Interviewer: Our target is a transcriptional regulator, and the binder is a nanobody. The sequences come first.
Target sequence: MEKSIARNISEARRIETWLHSQITEMGTTNVAKVAGVNKSTVSRWREKLVPNMSLLLAILLANREAGKGDMEA
Starting binder sequence: QVQLVESGGGLVQAGDSLRLSCAASGLTISSFVMGWFRQAPGREREFVASIFGDGYTLYGTDSVKGRFAISRDNAKNTMYLQMNSLKPEDTAVYYCAAEKPGFDRPPIYYWGQGTQVTVSS

Backbone model:
């Protein structure tokens, strides 16, 4: 359990980094414009939504990989 | 040819400050996710901090975030890690890293050779 949690946290950091890099590439002003929100909302997303979403995605992906490992062909 | 060269490590007392530098050549640091990792003997490499092209920063733990500050100078193509209030548990080899943005598996990293930081109590 500790190993699985540690792996999920590491993968979450990688997903989070990718999401931040995509926001950097597009630019927060352009993200806000497309989303129809203020730039400050995008800043709050970077602080809260992105890390939480990254952790959730890491957990879900790890669950799919564990299922695959159980059914080796 | 990409090269990352760390400097600024050394032996200090608990409570002291150190500033690490990472001079890059063969890549433009503003085009990569630049970061610091550390590894203590017998432990896995640990994420310390990173800085993105737009200046956004991430830190590995709250303890690091309150004491360490990542920064960069794009004109010198150099990244820094200011380490304040150093503790013996900060003792490690510190590595500069450049991560290519993307979902490559495994991730594409460039690594420096590391600089030793030793904090005596």
């Amino acid at each position: 359990m500790e190993k699985s949690i540690a792996r999920n946290i590491s993968e979450a950091r990688r997903i989070e980094t990718w999401l931040h890099s995509q926001i950097t590439e597009m630019g927060t002003t352009n993200v806000a414009k497309v989303a129809g929100v203020n730039k400050s909302t995008v800043s709050r997303w970077r602080e809260k939504l992105v890390p939480n979403m990254s952790l959730l995605l890491a957990i879900l992906l790890a669950n799919r990989e564990a299922g695959k490992g159980d059914m080796e062909a | 040819q990409v090269q990352l060269v760390e400097s600024g490590g050394g032996l200090v007392q608990a409570g002291d400050s150190l500033r690490l530098s990472c001079a890059a050549s063969g890549l433009t640091i503003s085009s990569f996710v630049m970061g610091w990792f550390r590894q203590a003997p017998g432990r896995e490499r640990e994420f310390v901090a990173s800085i993105f092209g737009d200046g956004y920063t991430l830190y590995g733990t709250d303890s690091v975030k309150g004491r360490f500050a990542i920064s960069r100078d794009n004109a010198k193509n150099t990244m820094y890690l200011q380490m304040n209030s150093l503790k013996p548990e900060d003792t490690a080899v510190y590595y500069c890293a450049a991560e290519k943005p993307g979902f490559d598996r495994p991730p594409i990293y460039y690594w420096g050779q590391g600089t030793q930081v030793t904090v005596s109590s």
All structures and binding effects discussed here are computed predictions, not measurements.

Interviewer: The first trial makes the change L58→N in the binder. What happens to predicted affinity for the target?

Designer: Predicted affinity holds about steady, so the starting design remains the reference. Binder residue 58, counting straight along the chain, sits in CDR2. In the reference, L58 packs against E16 and H20 of the target. N58 gives up that packing but is modelled with a hydrogen bond to E16. A plausible reading is that the polar contact roughly pays for the lost greasy one.

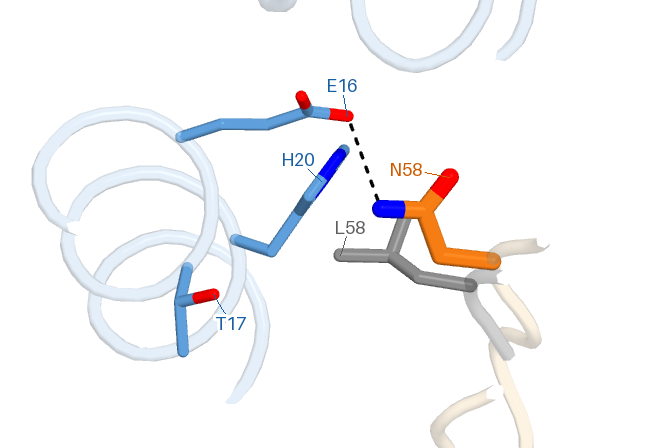
L58→N in close-up, with the old side chain in gray, the new one in orange and target residues E16, T17 and H20 in blue. Here and below, any dashes link polar atoms that lie close in one sampled model; only those that persist from model to model count as bonds in the text.

Interviewer: The next trial stays in CDR2 with F52→I. How would you label it with respect to predicted binding: gain, loss or neutral?

Designer: A loss, and a large one by prediction. The reference stays as it was. F52 lies against T17, H20 and S21 of the target, a patch that is part aromatic and part small side chains. With I52 the model settles on no reliable arrangement, so there are no new contacts to compare. Isoleucine is still hydrophobic, but it is smaller and has no ring, and I'd infer that it covers this patch poorly.

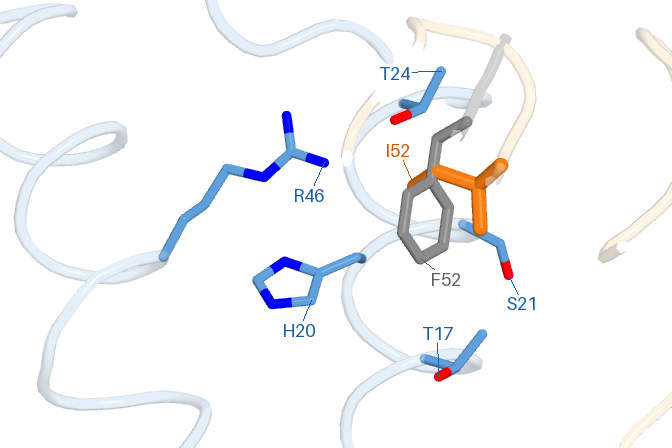
F52→I in close-up, with target residues T17, H20, S21, T24 and R46.

Interviewer: Same position, another aliphatic side chain: F52→L. Is this variant a stronger binder by prediction?

Designer: No, it is predicted to be weaker, though the drop is smaller than for isoleucine. The reference is unchanged. The starting point is again the F52 packing on T17, H20 and S21. No dependable pose comes out for L52 either, so the contacts can't say what is lost. The likely common factor is the missing aromatic ring.

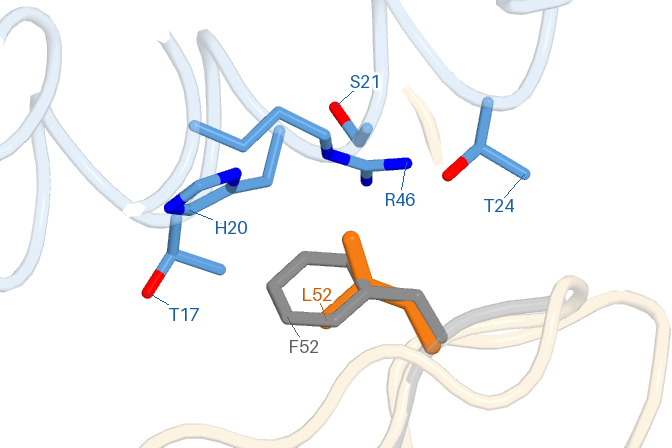
F52→L in close-up, with target residues T17, H20, S21, T24 and R46.

Interviewer: Now Y56→E, also in CDR2. What happens to predicted affinity when an acid replaces that tyrosine?

Designer: It is predicted to fall a long way, and the reference stands. Y56 does two jobs: its ring packs on H20 and R46 of the target, and its side chain hydrogen-bonds to the backbone of R46. On paper, a negative charge near R46 sounds attractive. Yet the model finds no convincing pose for E56. My inference is that a possible charge attraction doesn't make up for losing the ring.

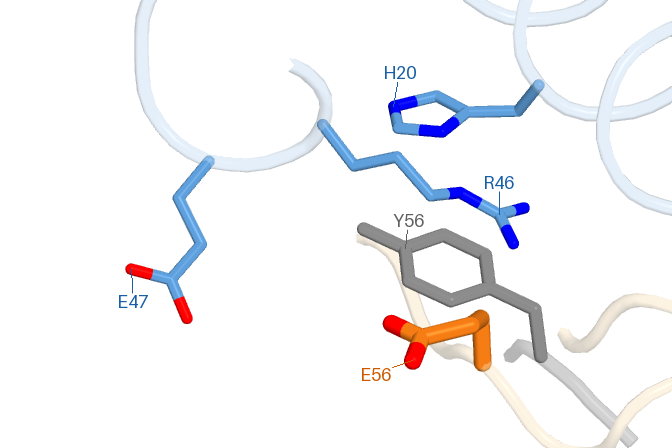
Y56→E in close-up, with target residues H20, R46 and E47.

Interviewer: Back to position 58, this time with L58→F. Gain, loss or neutral, as predicted?

Designer: A predicted loss of ordinary size, so L58 stays in the reference. Leucine here touches E16 and H20. Phenylalanine is also hydrophobic, but it is bulkier and more rigid, and the prediction gives no trustworthy placement for it. Perhaps the space between binder and target doesn't suit a ring at this point, but without a settled pose that remains a guess.

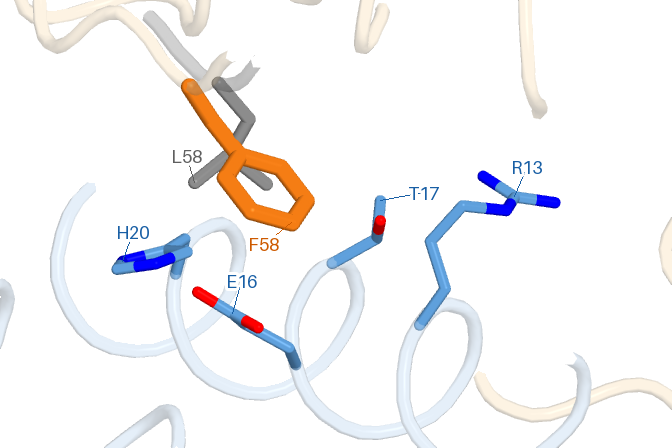
L58→F in close-up, with target residues R13, E16, T17 and H20.

Interviewer: The following trial is Y56→N. Is this one predicted to be a stronger binder?

Designer: No, it is predicted to be a much weaker one, and the reference doesn't move. Asparagine is polar and could in principle form hydrogen bonds, as Y56 does with the backbone of R46. What it can't offer is an aromatic surface for H20 and R46. The modelled complex is again unsettled. Taken with the glutamate trial, this suggests that polarity alone is not enough at position 56.

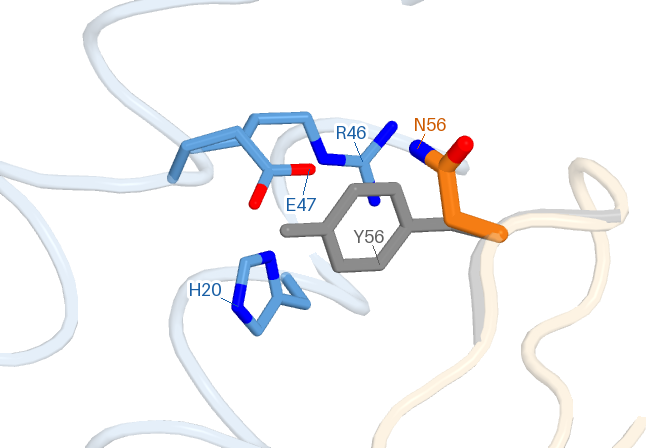
Y56→N in close-up, the variant laid onto the earlier design's pose, with target residues H20, R46 and E47.

Interviewer: Then L58→M. What happens to affinity in the prediction?

Designer: Predicted affinity rises, and the M58 design becomes the reference. The listed contacts are the same before and after: leucine and methionine both pack on E16 and H20 of the target. The contacts therefore don't explain the gain. Methionine is longer and more flexible than leucine while staying hydrophobic, so it may simply fit against those two residues better, but that is an inference.

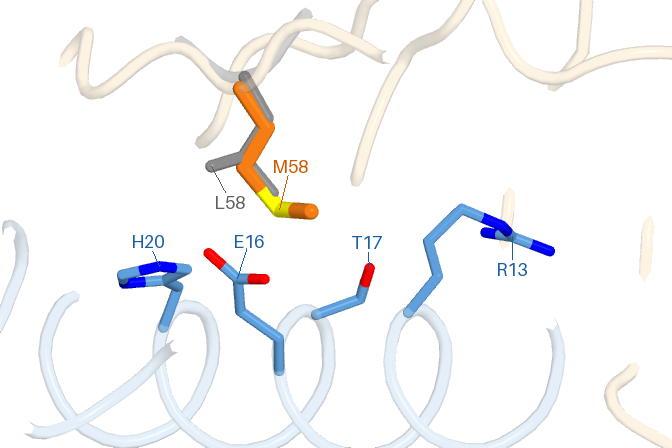
L58→M in close-up, with target residues R13, E16, T17 and H20.

Interviewer: F52→L comes up a second time, now in the binder carrying M58. How do you label it?

Designer: Loss, by prediction, and of ordinary size, much as before. The reference keeps F52. This time there is a pose to read: L52 still packs on H20 and S21 of the target but no longer on T17. That fits the idea that leucine is too small to cover everything the phenylalanine reaches.

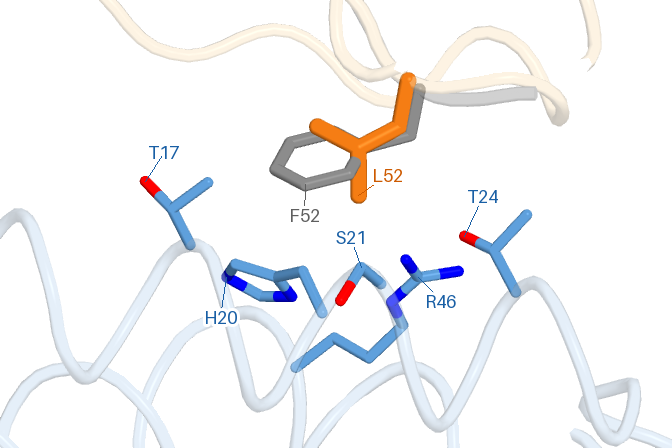
F52→L in the M58 binder in close-up, with target residues T17, H20, S21, T24 and R46.

Interviewer: What about F52→S? Is the variant a stronger binder on the computed ranking?

Designer: No, it is predicted to be far weaker, and the reference is kept. Serine is small and polar, so it can't replace the broad hydrophobic contact F52 makes with T17, H20 and S21. The model offers no firm pose. Across isoleucine, leucine and serine, nothing tried at position 52 matches the phenylalanine, and leucine is predicted to cost the least.

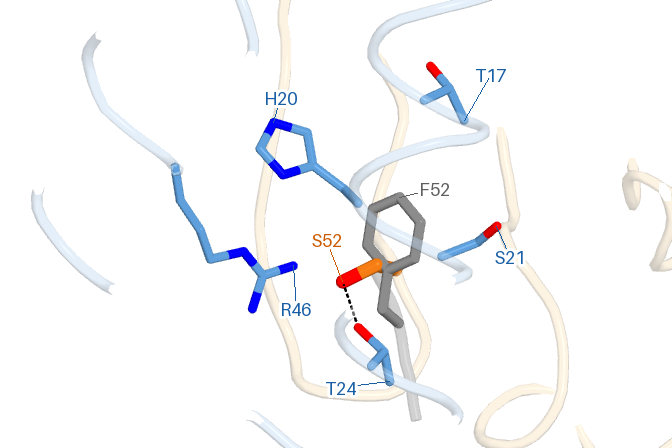
F52→S in close-up, with target residues T17, H20, S21, T24 and R46.

Interviewer: Next is D54→N, a nearly same-sized swap in CDR2. What happens to predicted affinity?

Designer: It falls sharply in the prediction, so D54 stays. In the reference, D54 hydrogen-bonds to T24 of the target, packs against it, and forms a salt bridge with R46. Asparagine has a similar shape but no negative charge, so it can't make that salt bridge. The pose for N54 is not reliable, but the missing charge is the obvious suspect.

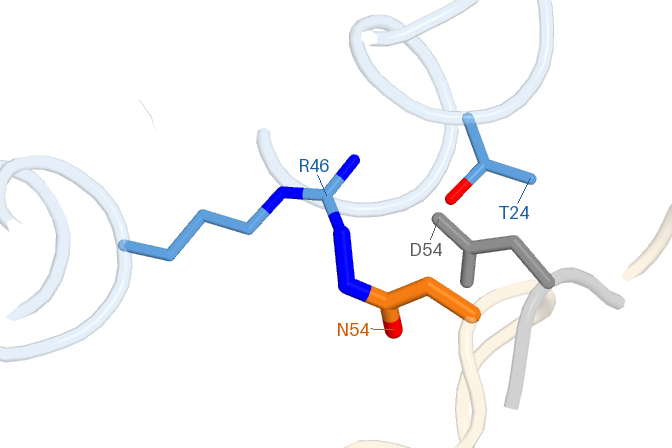
D54→N in close-up, with target residues T24 and R46.

Interviewer: Y56→W now, swapping one aromatic for a larger one. Gain, loss or neutral?

Designer: A predicted gain. W56 joins M58 in the new reference. The tyrosine's hydrogen bond to the backbone of R46 is gone. In exchange, W56 packs on H20, R46 and E47 of the target, and is modelled with a hydrogen bond to H20. The wider aromatic surface probably accounts for the added contact with E47. It also fits the earlier trials here, where both side chains without a ring were predicted to do far worse.

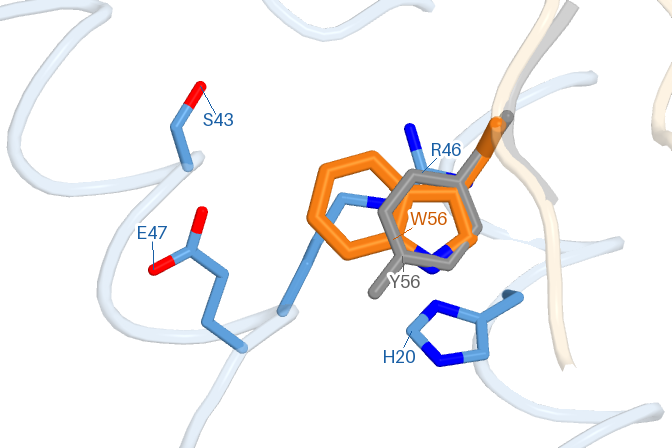
Y56→W in close-up, with target residues H20, S43, R46 and E47.

Interviewer: We move to CDR3 with F103→L. Is this variant a stronger binder in the prediction?

Designer: Yes, it is predicted to be stronger, and it becomes the reference. F103 packs only on W18 of the target. L103 packs on I15 and W18, and its backbone hydrogen-bonds to R14. The neighborhood changes too: the binder's P101 now packs on T17, W18 and S21, while R105 loses its salt bridge with the target's E11. I'd infer that the smaller side chain lets the loop sit closer, and that this outweighs the lost salt bridge.

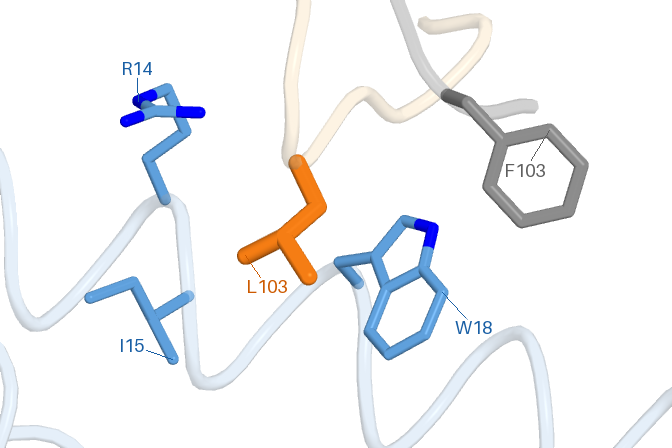
F103→L in close-up, the old binder laid onto the new pose, with target residues R14, I15 and W18.

Interviewer: Still in CDR3, Y109→V. What does the prediction say about affinity?

Designer: Predicted affinity falls, by an ordinary amount, and the reference holds. Y109 hydrogen-bonds to R13 of the target. Valine has no polar group on its side chain to do that, and V109 makes no lasting contact with the target. P101 also loses its packing on T17 and W18, so the damage seems to spread along the loop. How much of the loss belongs to each effect can't be separated.

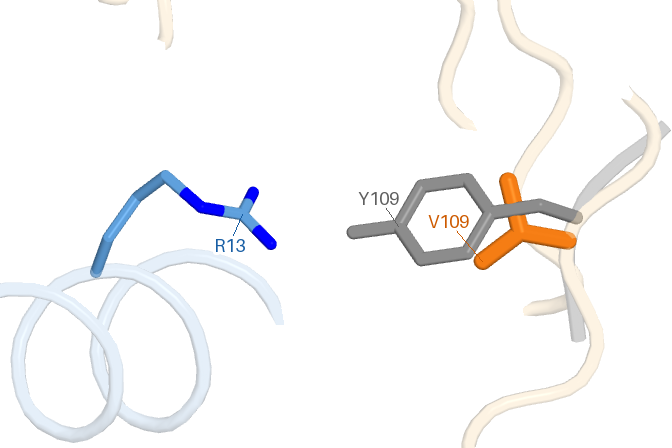
Y109→V in close-up, with target residue R13.

Interviewer: D54→P is the next change. How would you label it?

Designer: Loss, and a large one as predicted. The reference still has D54. Proline has neither the charge to pair with R46 nor a polar side chain to hydrogen-bond with T24, so both of the aspartate's polar contacts with the target should go. Proline also stiffens the backbone, which might disturb CDR2. No confident arrangement emerges, so the balance between those causes stays open.

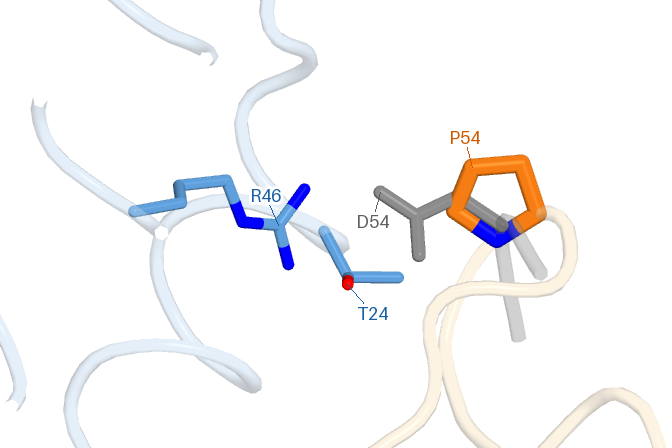
D54→P in close-up, the variant laid onto the earlier design's pose, with target residues T24 and R46.

Interviewer: Position 103 returns with L103→Y. Is it predicted to be a stronger binder?

Designer: No, it is predicted to be weaker, so L103 remains in the reference. Y103 keeps the packing on W18 of the target but loses I15 and the backbone hydrogen bond to R14. P101 drops its contacts with T17, W18 and S21 as well. That is close to the picture with F103, which also touched only W18. A bulky ring here seems to hold the loop away from its better position.

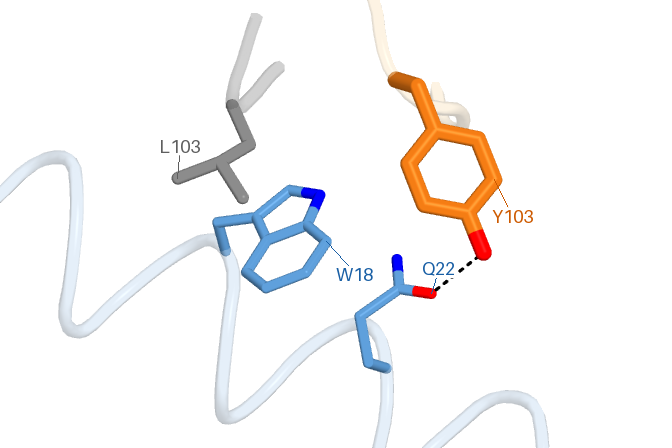
L103→Y in close-up, the old binder laid onto the new pose, with target residues W18 and Q22.

Interviewer: Then R105→S, also in CDR3. What happens to predicted affinity when that charge is removed?

Designer: It holds about steady, and the reference is not replaced. In the current reference, R105 only grazes R14 of the target, and S105 does much the same. The salt bridge with E11 had already disappeared when L103 came in, so the arginine had little left to lose. Its positive charge also gains nothing obvious from being near R14, which is positive too.

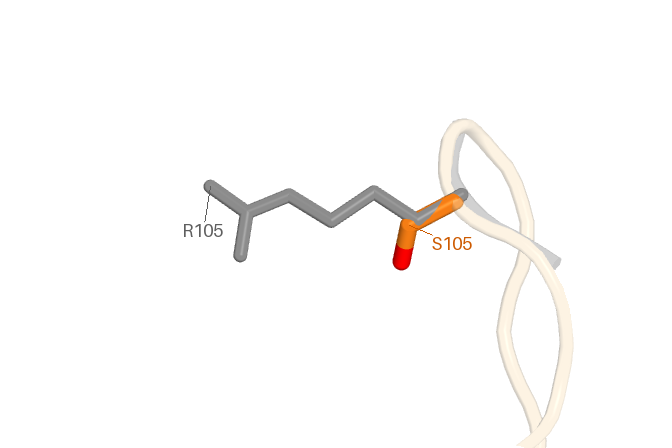
R105→S in close-up, with no target residue near enough to be drawn.

Interviewer: D54→N is tried once more, now alongside W56, M58 and L103. Gain, loss or neutral?

Designer: Loss by prediction, and again a large one. The reference keeps D54. Here the pose can be read, and it is informative: N54 still hydrogen-bonds to T24 of the target and packs on it, but the salt bridge with R46 is gone. Nearby, W56 loses E47, and M58 shifts from H20 to R13. The likeliest reason is the lost charge, with the neighbors' shifts perhaps adding to it.

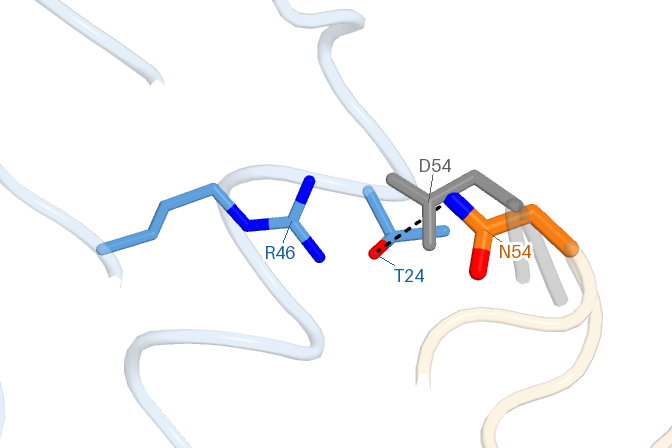
D54→N in the binder carrying W56, M58 and L103 in close-up, with target residues T24 and R46.

Interviewer: That was the last trial. Which design comes out on top?

Designer: The one with Y56→W, L58→M and F103→L together. It is predicted to bind far better than the starting design, and its modelled interface is a confident one.
Final binder sequence: QVQLVESGGGLVQAGDSLRLSCAASGLTISSFVMGWFRQAPGREREFVASIFGDGWTMYGTDSVKGRFAISRDNAKNTMYLQMNSLKPEDTAVYYCAAEKPGLDRPPIYYWGQGTQVTVSS

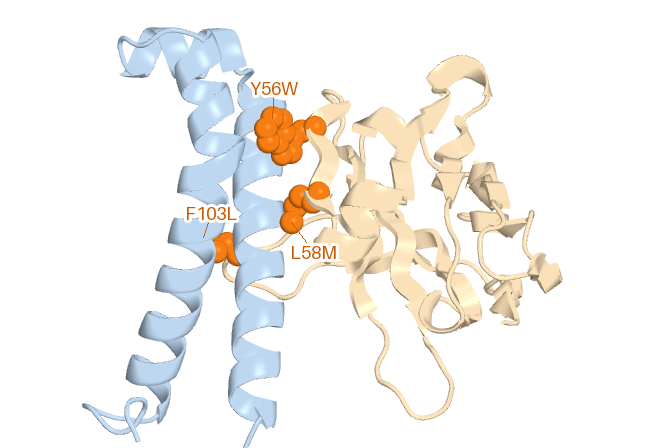
The whole final complex, with the target in pale blue, the binder in pale orange and the side chains that differ from the start as orange spheres.

Interviewer: So what does this target want from a binder?

Designer: The predictions favor a CDR2 that combines aromatic packing with one well-placed negative charge. Position 52 wants phenylalanine against T17, H20 and S21; the smaller side chains tried there all rank lower. Position 54 wants aspartate, for R46 as well as T24. Asparagine can keep the T24 contacts and still rank far lower, so the charge appears to matter.

Position 56 wants a large aromatic against H20 and R46, with tryptophan ahead of tyrosine; avoid small polar or acidic replacements. The tryptophan's hydrogen bond to H20 is not among the final design's contacts, so I'd lean on the packing. Position 58 favors a slim, flexible hydrophobic side chain: methionine ranks first, leucine and asparagine come out about level, and phenylalanine falls behind.

In CDR3, position 103 favors leucine over either aromatic tried, apparently because the loop then brings P101 onto T17, W18 and S21. Position 109 favors a tyrosine that can hydrogen-bond to R13, though valine is the only alternative tested. Position 105 looks tolerant once L103 is in place. All of this is guidance from predictions, and whether any of these designs really binds is unknown.